# Substitutions in a minibinder against an Rrf2 family regulator

The target is an Rrf2 family transcriptional regulator from Desulfovibrionaceae, possibly one domain of it: MKLTTRSRYGTRMILDMALHGQNGPVRIKDIAARQGVSVKYLEKLVRDLKEAGFVRSRRGPRGGHELDKPLDAISVGAIVRALEGDLSLVECADEAGPCPRQADCLTRGVWMEAARAMHEKLDSITLADLVAGATGCALGANAEPVAI

The starting design is a 68-residue minibinder: SPAERIVYLYLSFMNSEAVFQETRQEAIRIRRAQRGGDDDEDEDEDQEAIFAITDELMQARFLAKFLQ

Here is the predicted structure of the unmutated complex.
């Protein structure tokens, strides 16, 4: 599994809800405009985030989407797993398939440890940490996004 | 450790806005070549295709740069 555009924009969407949700649910069209991506793309991501329990929808003229958990209960690792599945850096680390060379078998342990370390690192970062650290990536198409 | 260094490099590479946008521009060029310049697809469908190509390019670039 890899970090993809799904993780990039899905994490930004949840952060947008955290930063822009003080006055009620946030509309996907507003998130899309701030992030420079299509509504249809974000609607697919929000579906997965709702299934994972991070987001809930509200109906009506003041409706939209909002977080369904406290900021300190949402880790970046959990968001990424909801959008990407298990984390892996390379295909060899994901499978017990044949190693094309003997040296590749010796390095497989490093890739498996890297996958574990990535899960651990991302789980140590909460949405609360991202909100506290926001310094110019305030939930829009910004030149300097919040590093994850 | 080697594993922690790989994670650091991967996260730094994958989260770089400059690398992402450069890679996305290449993906746009590839997508246009695949379609022969035909612009009949709607913008939303084209965006998903471009992001899929971008994701493949980002992975390949990481591997080529850091894991040769």
């Amino acid at each position: 599994m890899k970090l993809t555009t799904r993780s990039r924009y899905g994490t930004r969407m949840i952060l947008d809800m955290a930063l822009h949700g003080q006055n009620g649910p946030v509309r996907i069209k507003d998130i899309a405009a701030r992030q420079g991506v299509s509504v249809k793309y974000l609607e697919k991501l929000v579906r997965d985030l709702k299934e994972a329990g991070f987001v809930r929808s509200r109906r009506g003229p003041r409706g939209g989407h909002e977080l369904d958990k406290p900021l300190d209960a949402i880790s970046v690792g959990a968001i990424v797993r909801a959008l990407e599945g298990d984390l892996s850096l390379v295909e060899c680390a994901d499978e017990a398939g044949p190693c094309p060379r003997q040296a590749d078998c010796l390095t497989r342990g490093v890739w498996m440890e890297a996958a574990r370390a990535m899960h651990e690192k991302l789980d140590s970062i909460t949405l609360a940490d991202l909100v506290a650290g926001a310094t110019g990536c305030a939930l829009g198409a910004n030149a300097e996004p919040v590093a994850i | 450790s080697p594993a922690e260094r790989i994670v650091y490099l991967y996260l730094s590479f994958m989260n770089s806005e400059a690398v992402f946008q450069e890679t996305r521009q290449e993906a746009i060029r590839i997508r246009r070549a695949q379609r022969g310049g035909d612009d009949d697809e709607d913008e939303d469908e084209d965006q998903e295709a471009i992001f899929a190509i971008t994701d493949e390019l980002m992975q390949a670039r990481f591997l080529a740069k850091f894991l040769q």

The site includes the target's N-terminal residues M1 to R12, a loop and helix spanning G36 to K44, a helical face from V110 to L122, and the tail near I148. The binder's first helix lies against target L3 and the helical face, its second meets target T5, R8, Y9 and R12, and its third runs from target K44 to K2.

All structures are computed, and every effect is inferred by comparing predicted interfaces, with nothing measured. Each mutant is built on and compared with the reference, the best design so far. Substitutions always refer to the binder.

## L11D and D44F

Predicted binding is weaker with L11D and D44F. Binder position 11 trades a hydrophobic contact with target L122 for a salt bridge to target K121, while F44 rests against target S38 instead of K40. The new ion pair may not repay the lost nonpolar contact, though removing an acid beside a lysine could also contribute.

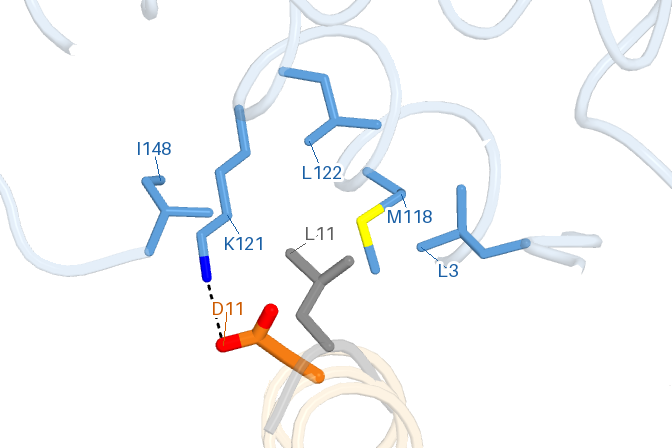
L11D near target M118, K121 and L122, with the old side chain gray, the new one orange and target residues blue. Here and below, any dashes link polar atoms that lie close in one sampled model; the text counts only contacts that most of the models share.

## E48W and D55P

Together, E48W and D55P make predicted binding much weaker, and the model cannot place the mutant reliably. In the reference, binder E48 pairs with target K44, and binder D55 hydrogen-bonds to target T5, including its backbone. Neither replacement can reproduce this chemistry, and proline probably distorts the third helix.

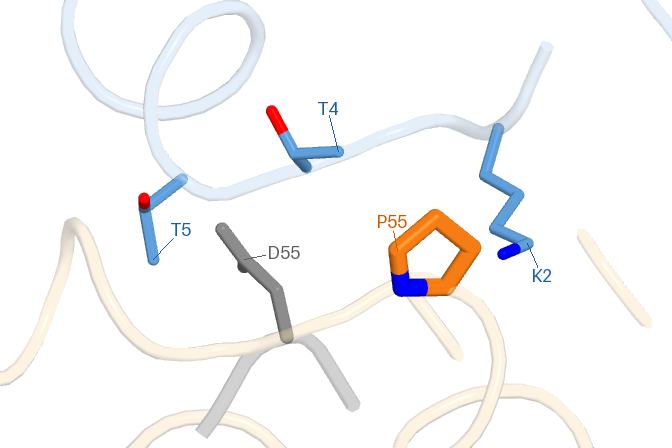
D55P overlaid on the reference pose, beside target K2, T4 and T5.

## Y10W and S16N

Y10W with S16N gives much weaker predicted binding. Binder Y10 hydrogen-bonds to the backbone of target L3 and touches target L3 and M118. Tryptophan keeps only the side-on contact with L3, and the binder moves on the target. Since loop position 16 hardly engages the target in either form, losing the tyrosine is the likelier cause.

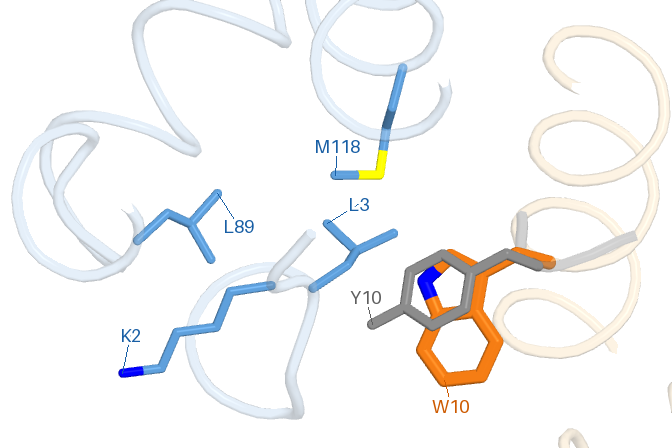
Y10W near target K2, L3 and M118.

## M14A and F20K

Predicted binding is far weaker for M14A with F20K, and no dependable complex emerges. Binder M14 bonds to target R8 through its backbone, which alanine retains. Binder F20, however, lies against target T5, R8 and Y9, so lysine plausibly hurts by replacing a ring with a positive charge beside an arginine.

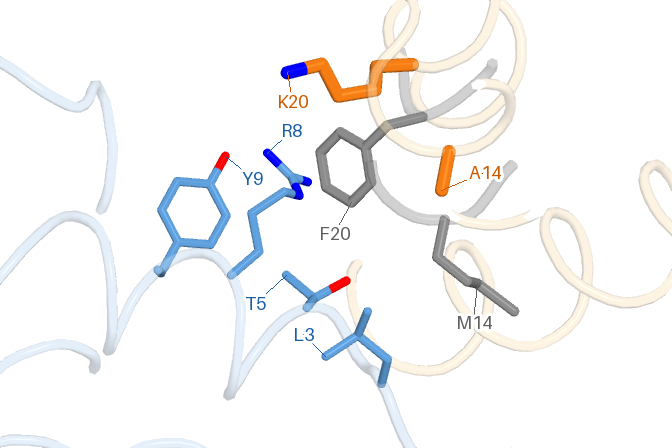
F20K and M14A near target T5, R8 and Y9.

## Y8D, S16D and Q59H

The mutant carrying Y8D, S16D and Q59H has stronger predicted binding and becomes the reference. Binder position 8, previously unengaged, now forms a salt bridge with target K121. Binder H59 keeps the glutamine's contact with target K2 and adds a hydrogen bond to the backbone of target L3, while D16 makes no lasting contact. Either new polar interaction could outweigh the accompanying loss of contact between binder I6 and target A114.

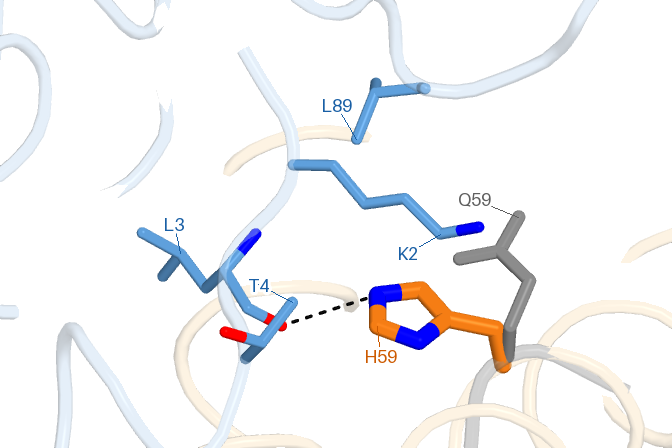
Q59H beside target K2, L3 and T4.

## I50V and L63E

I50V and L63E make predicted binding stronger, and both are carried forward. These positions in the binder's third helix have no persistent contact with the target before or after, so the contacts leave the gain unexplained.

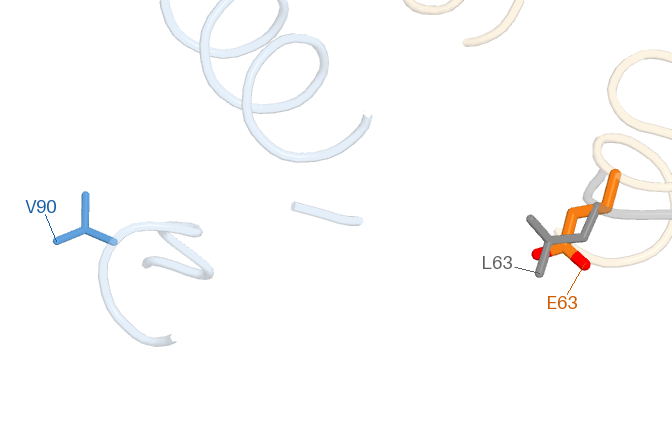
L63E with target V90.

## E17T, E48G and F51W

Much weaker predicted binding follows from E17T, E48G and F51W. Binder position 17 loses its salt bridges to target R8 and R12, and position 48 loses its bridge to target K44. Binder W51 touches target T5, Y9, V37 and Y41, as phenylalanine does, but binder Q47 loses contact with V37. Lost charge pairing, a bulkier ring and a helix-destabilizing glycine could all contribute.

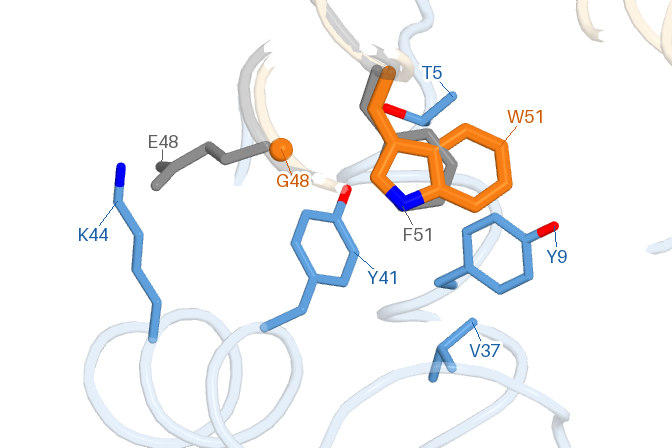
F51W and E48G among target T5, Y9, V37, Y41 and K44.

## F20L and H59F

With F20L and H59F, predicted binding is far weaker. Binder L20 reaches target R8 but no longer T5 or Y9, suggesting that leucine covers this surface less well than a ring. Binder F59 has no polar group to bond with the backbone of target L3, and it also leaves target K2.

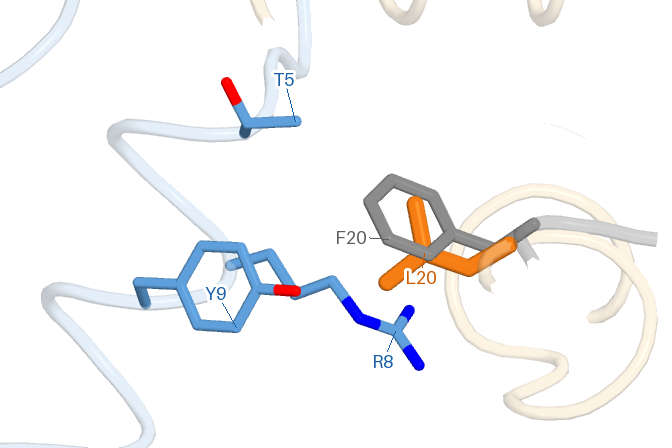
F20L against target T5, R8 and Y9.

## A3E and N15T

A3E and N15T leave predicted binding essentially unchanged, and the reference stays. Binder E3 touches target E113 and A114 just as alanine does, despite the neighboring like charge. Binder T15 stays against target I148 but loses the asparagine's hydrogen bond to its backbone. The backbone of binder M14 bonds to target R8 in this mutant, which may compensate.

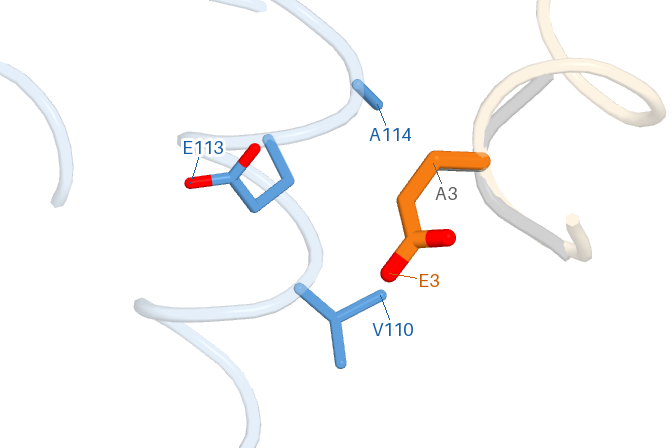
A3E beside target V110, E113 and A114.

## D8Y and L11F

Predicted binding is weaker when D8Y is combined with L11F. Restoring tyrosine at binder position 8 removes the salt bridge to target K121. Binder F11 keeps target L122 and reaches L3 and M118, but leaves K121. The result fits a useful role for D8, although the larger ring at 11 may carry its own cost.

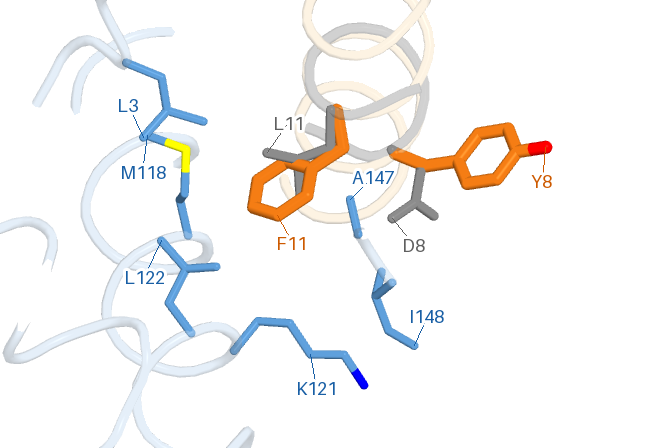
L11F and D8Y near target L3, M118, K121 and L122.

## E17G and F51Y

The pair E17G and F51Y gives weaker predicted binding. Glycine removes the salt bridges to target R8 and R12 and may loosen the binder's second helix. Binder Y51 keeps target T5, Y9 and Y41, but both it and binder Q47 lose target V37. An added hydroxyl may fit poorly near that valine.

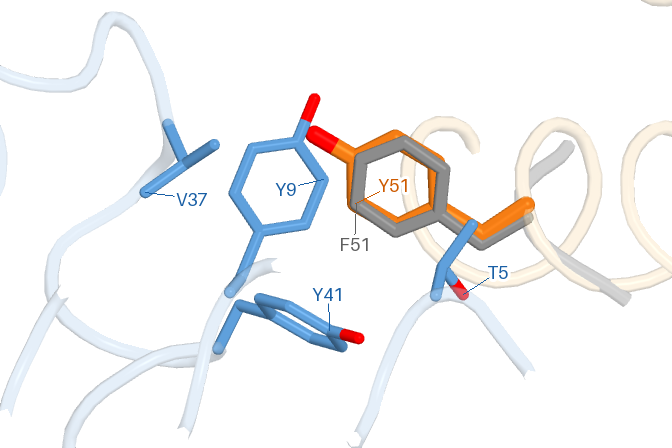
F51Y among target T5, Y9, V37 and Y41.

## E17A, R24E and L67F

Predicted binding holds about level with E17A, R24E and L67F, which are not retained. Binder A17 cannot pair with target R8 or R12, position 24 still only grazes target Y9, and position 67 has less contact with target W111. Elsewhere, binder E48 gains target Y41 while F20 loses target Y9. The E17 salt bridges thus appear dispensable here, perhaps because alanine supports the helix or the other substitutions compensate.

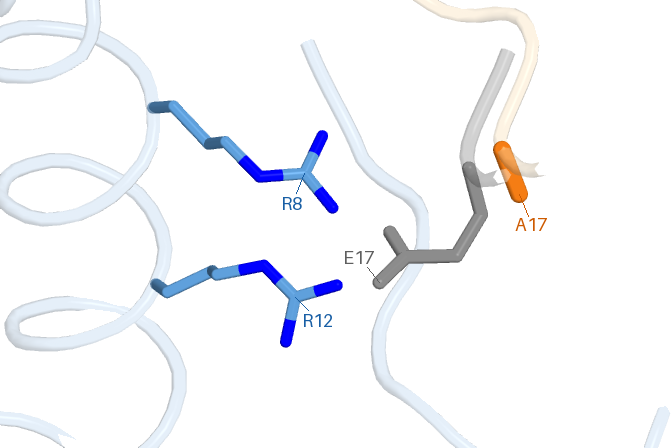
E17A opposite target R8 and R12.

## R24L and D46F

R24L and D46F produce stronger predicted binding, making this mutant the reference. Binder position 24 gives up faint contacts with target Y9 and G36. Binder F46, unlike the aspartate, settles against target I148, while binder N15 loses its hold on that residue. Pairing a ring with the hydrophobic isoleucine is a plausible source of the gain, but neither substitution is tested alone.

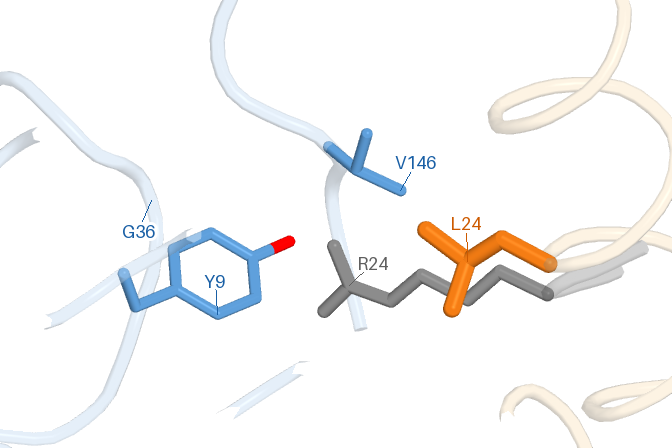
R24L near target Y9, G36 and V146.

## F20W and D55N

There is little change in predicted binding with F20W and D55N, so the reference stands. Binder W20 keeps target R8 and Y9 but loses T5, and binder D44 loses a hydrogen bond to target S38. Binder N55 preserves the aspartate's hydrogen bonds to target T5, suggesting that a short polar side chain matters more here than charge.

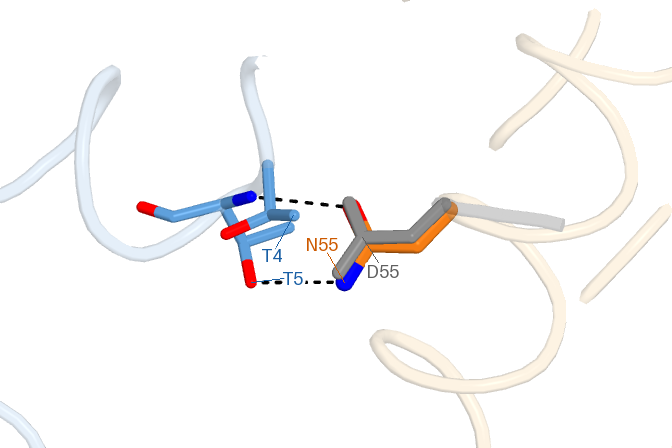
D55N beside target T4 and T5.

## F20Q and D44Y

Combining F20Q with D44Y makes predicted binding weaker. Binder Q20 hydrogen-bonds to target R12 but abandons T5 and Y9, and binder E17 loses its bridge to target R8. Binder Y44 trades a hydrogen bond with target S38 for one with target K44, keeping K40 and adding Y41. These additions apparently fail to replace what the F20 ring and D44 provide.

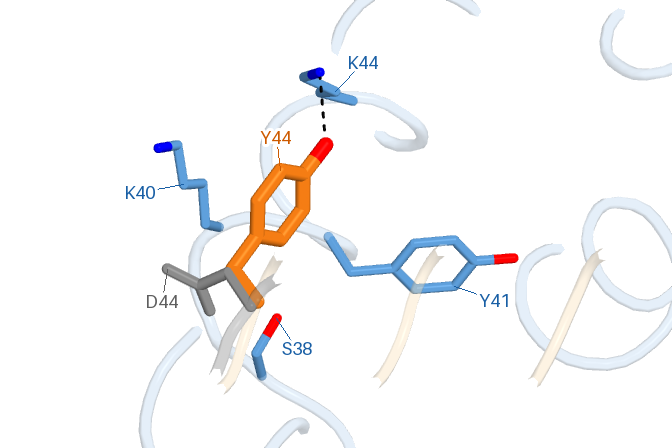
D44Y among target S38, K40, Y41 and K44.

## Q21I, F46V and F51V

The substitutions Q21I, F46V and F51V give much weaker predicted binding and an uncertain binding position. Binder Q21 only brushes target R8 and E144 in the reference, whereas F46 covers target I148 and F51 spans target T5, Y9, V37 and Y41. Valine is probably too short to replace these rings, and all three new residues are β-branched, which can disfavor helices.

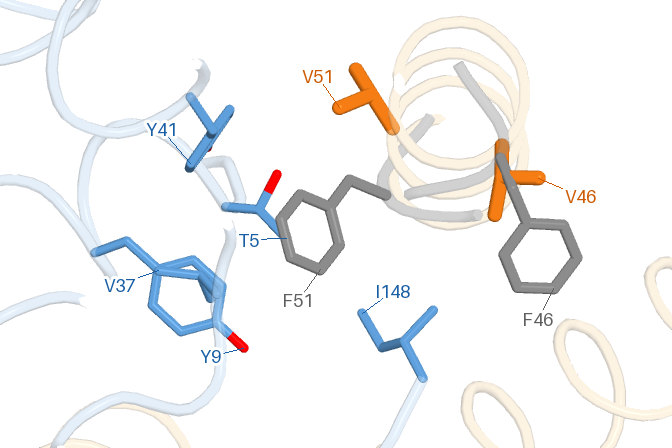
F51V and F46V overlaid on the reference pose, with target T5, Y9, V37, Y41 and I148.

## Q25M, D44Y and D55L

Predicted binding is far weaker with Q25M, D44Y and D55L. Binder position 25 remains unengaged, and Y44 again bonds to target K44, while binder E48 loses its salt bridge there. Binder L55 touches target T4 and T5 but cannot hydrogen-bond. Binder H59 also loses its bond to target L3, and F20 its contact with target Y9. Given that asparagine is tolerated at 55, the missing polar group is a likely contributor.

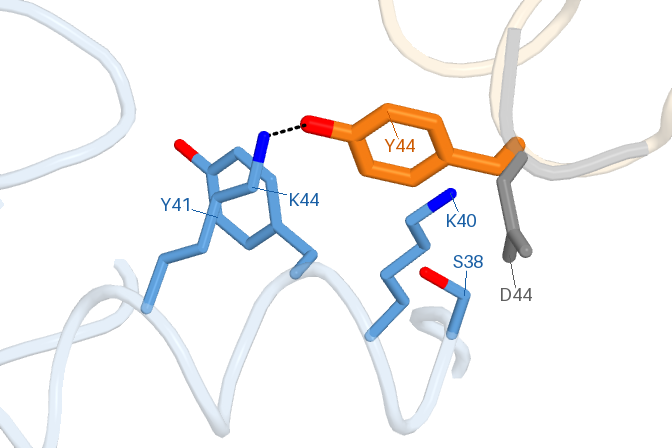
D44Y near target S38, K40, Y41 and K44.

## A3K and F51P

A3K with F51P leads to much weaker predicted binding. Binder K3 keeps target E113 but loses A114, and P51 loses target Y9 and V37. The binder repositions, and its D44 and Q47 lose hydrogen bonds to target S38 and its backbone, respectively. Proline probably both removes a central ring and bends the helix carrying these residues.

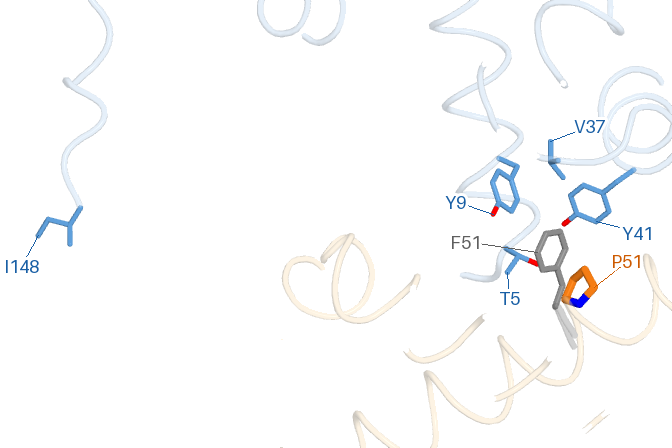
F51P among target T5, Y9, V37 and Y41.

## A3K and E17M

Predicted binding is weaker for A3K with E17M. Binder K3 forms a salt bridge with target E113 but again leaves A114. Binder M17 only skims target R8 and A143, in place of the bridges to target R8 and R12. Since E17A is tolerated in another mutant, those lost bridges may not be the whole explanation.

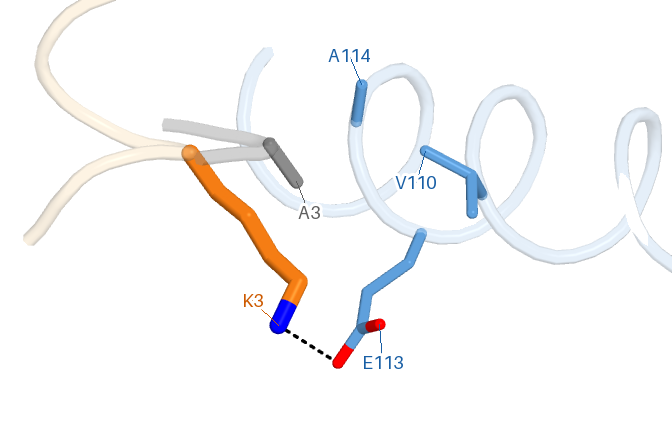
A3K beside target V110, E113 and A114.

## The resulting design

The best design carries Y8D, S16D, R24L, D46F, I50V, Q59H and L63E. Its predicted binding is much stronger than that of the starting design, and its interface is modelled with confidence.

Its sequence is: SPAERIVDLYLSFMNDEAVFQETLQEAIRIRRAQRGGDDDEDEDEFQEAVFAITDELMHARFEAKFLQ

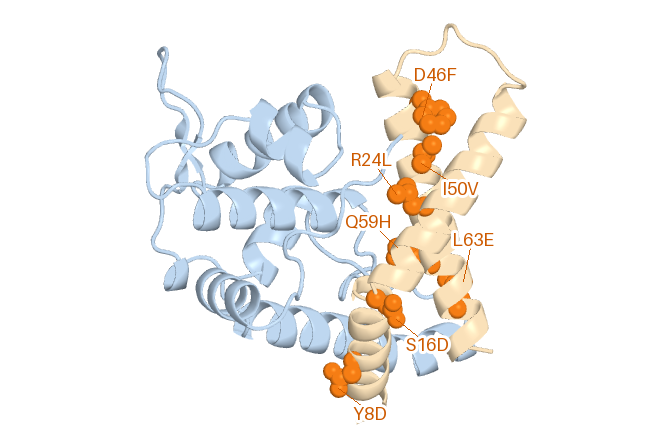
The final complex, with the target pale blue, the binder pale orange and side chains that differ from the start as orange spheres.

## What this target favors

Every mutant combines substitutions, so preferences at single positions are inferences. The predictions favor aromatic binder residues around target T5 and Y9: phenylalanine at 51, and phenylalanine or possibly tryptophan at 20. Binder V7, Y10 and L11 supply nonpolar contact along target A114 to L122, and F46 covers target I148.

The target's N-terminal backbone appears to need hydrogen-bonding partners, namely binder Y10 and H59 at target L3, and aspartate or asparagine at 55 for target T5. Binder D44 and Q47 serve target S38. Acidic side chains suit the basic surroundings, with binder D8 at target K121, E48 at target K44 and, less critically, E17 at target R8 and R12.

The predictions argue against proline or glycine in the contacting helices, nonaromatic residues at 20 or 51, nonpolar residues at 55 or 59, and aromatic residues at 44. They also give no support to trading a close nonpolar contact for a salt bridge, as at binder positions 3 and 11.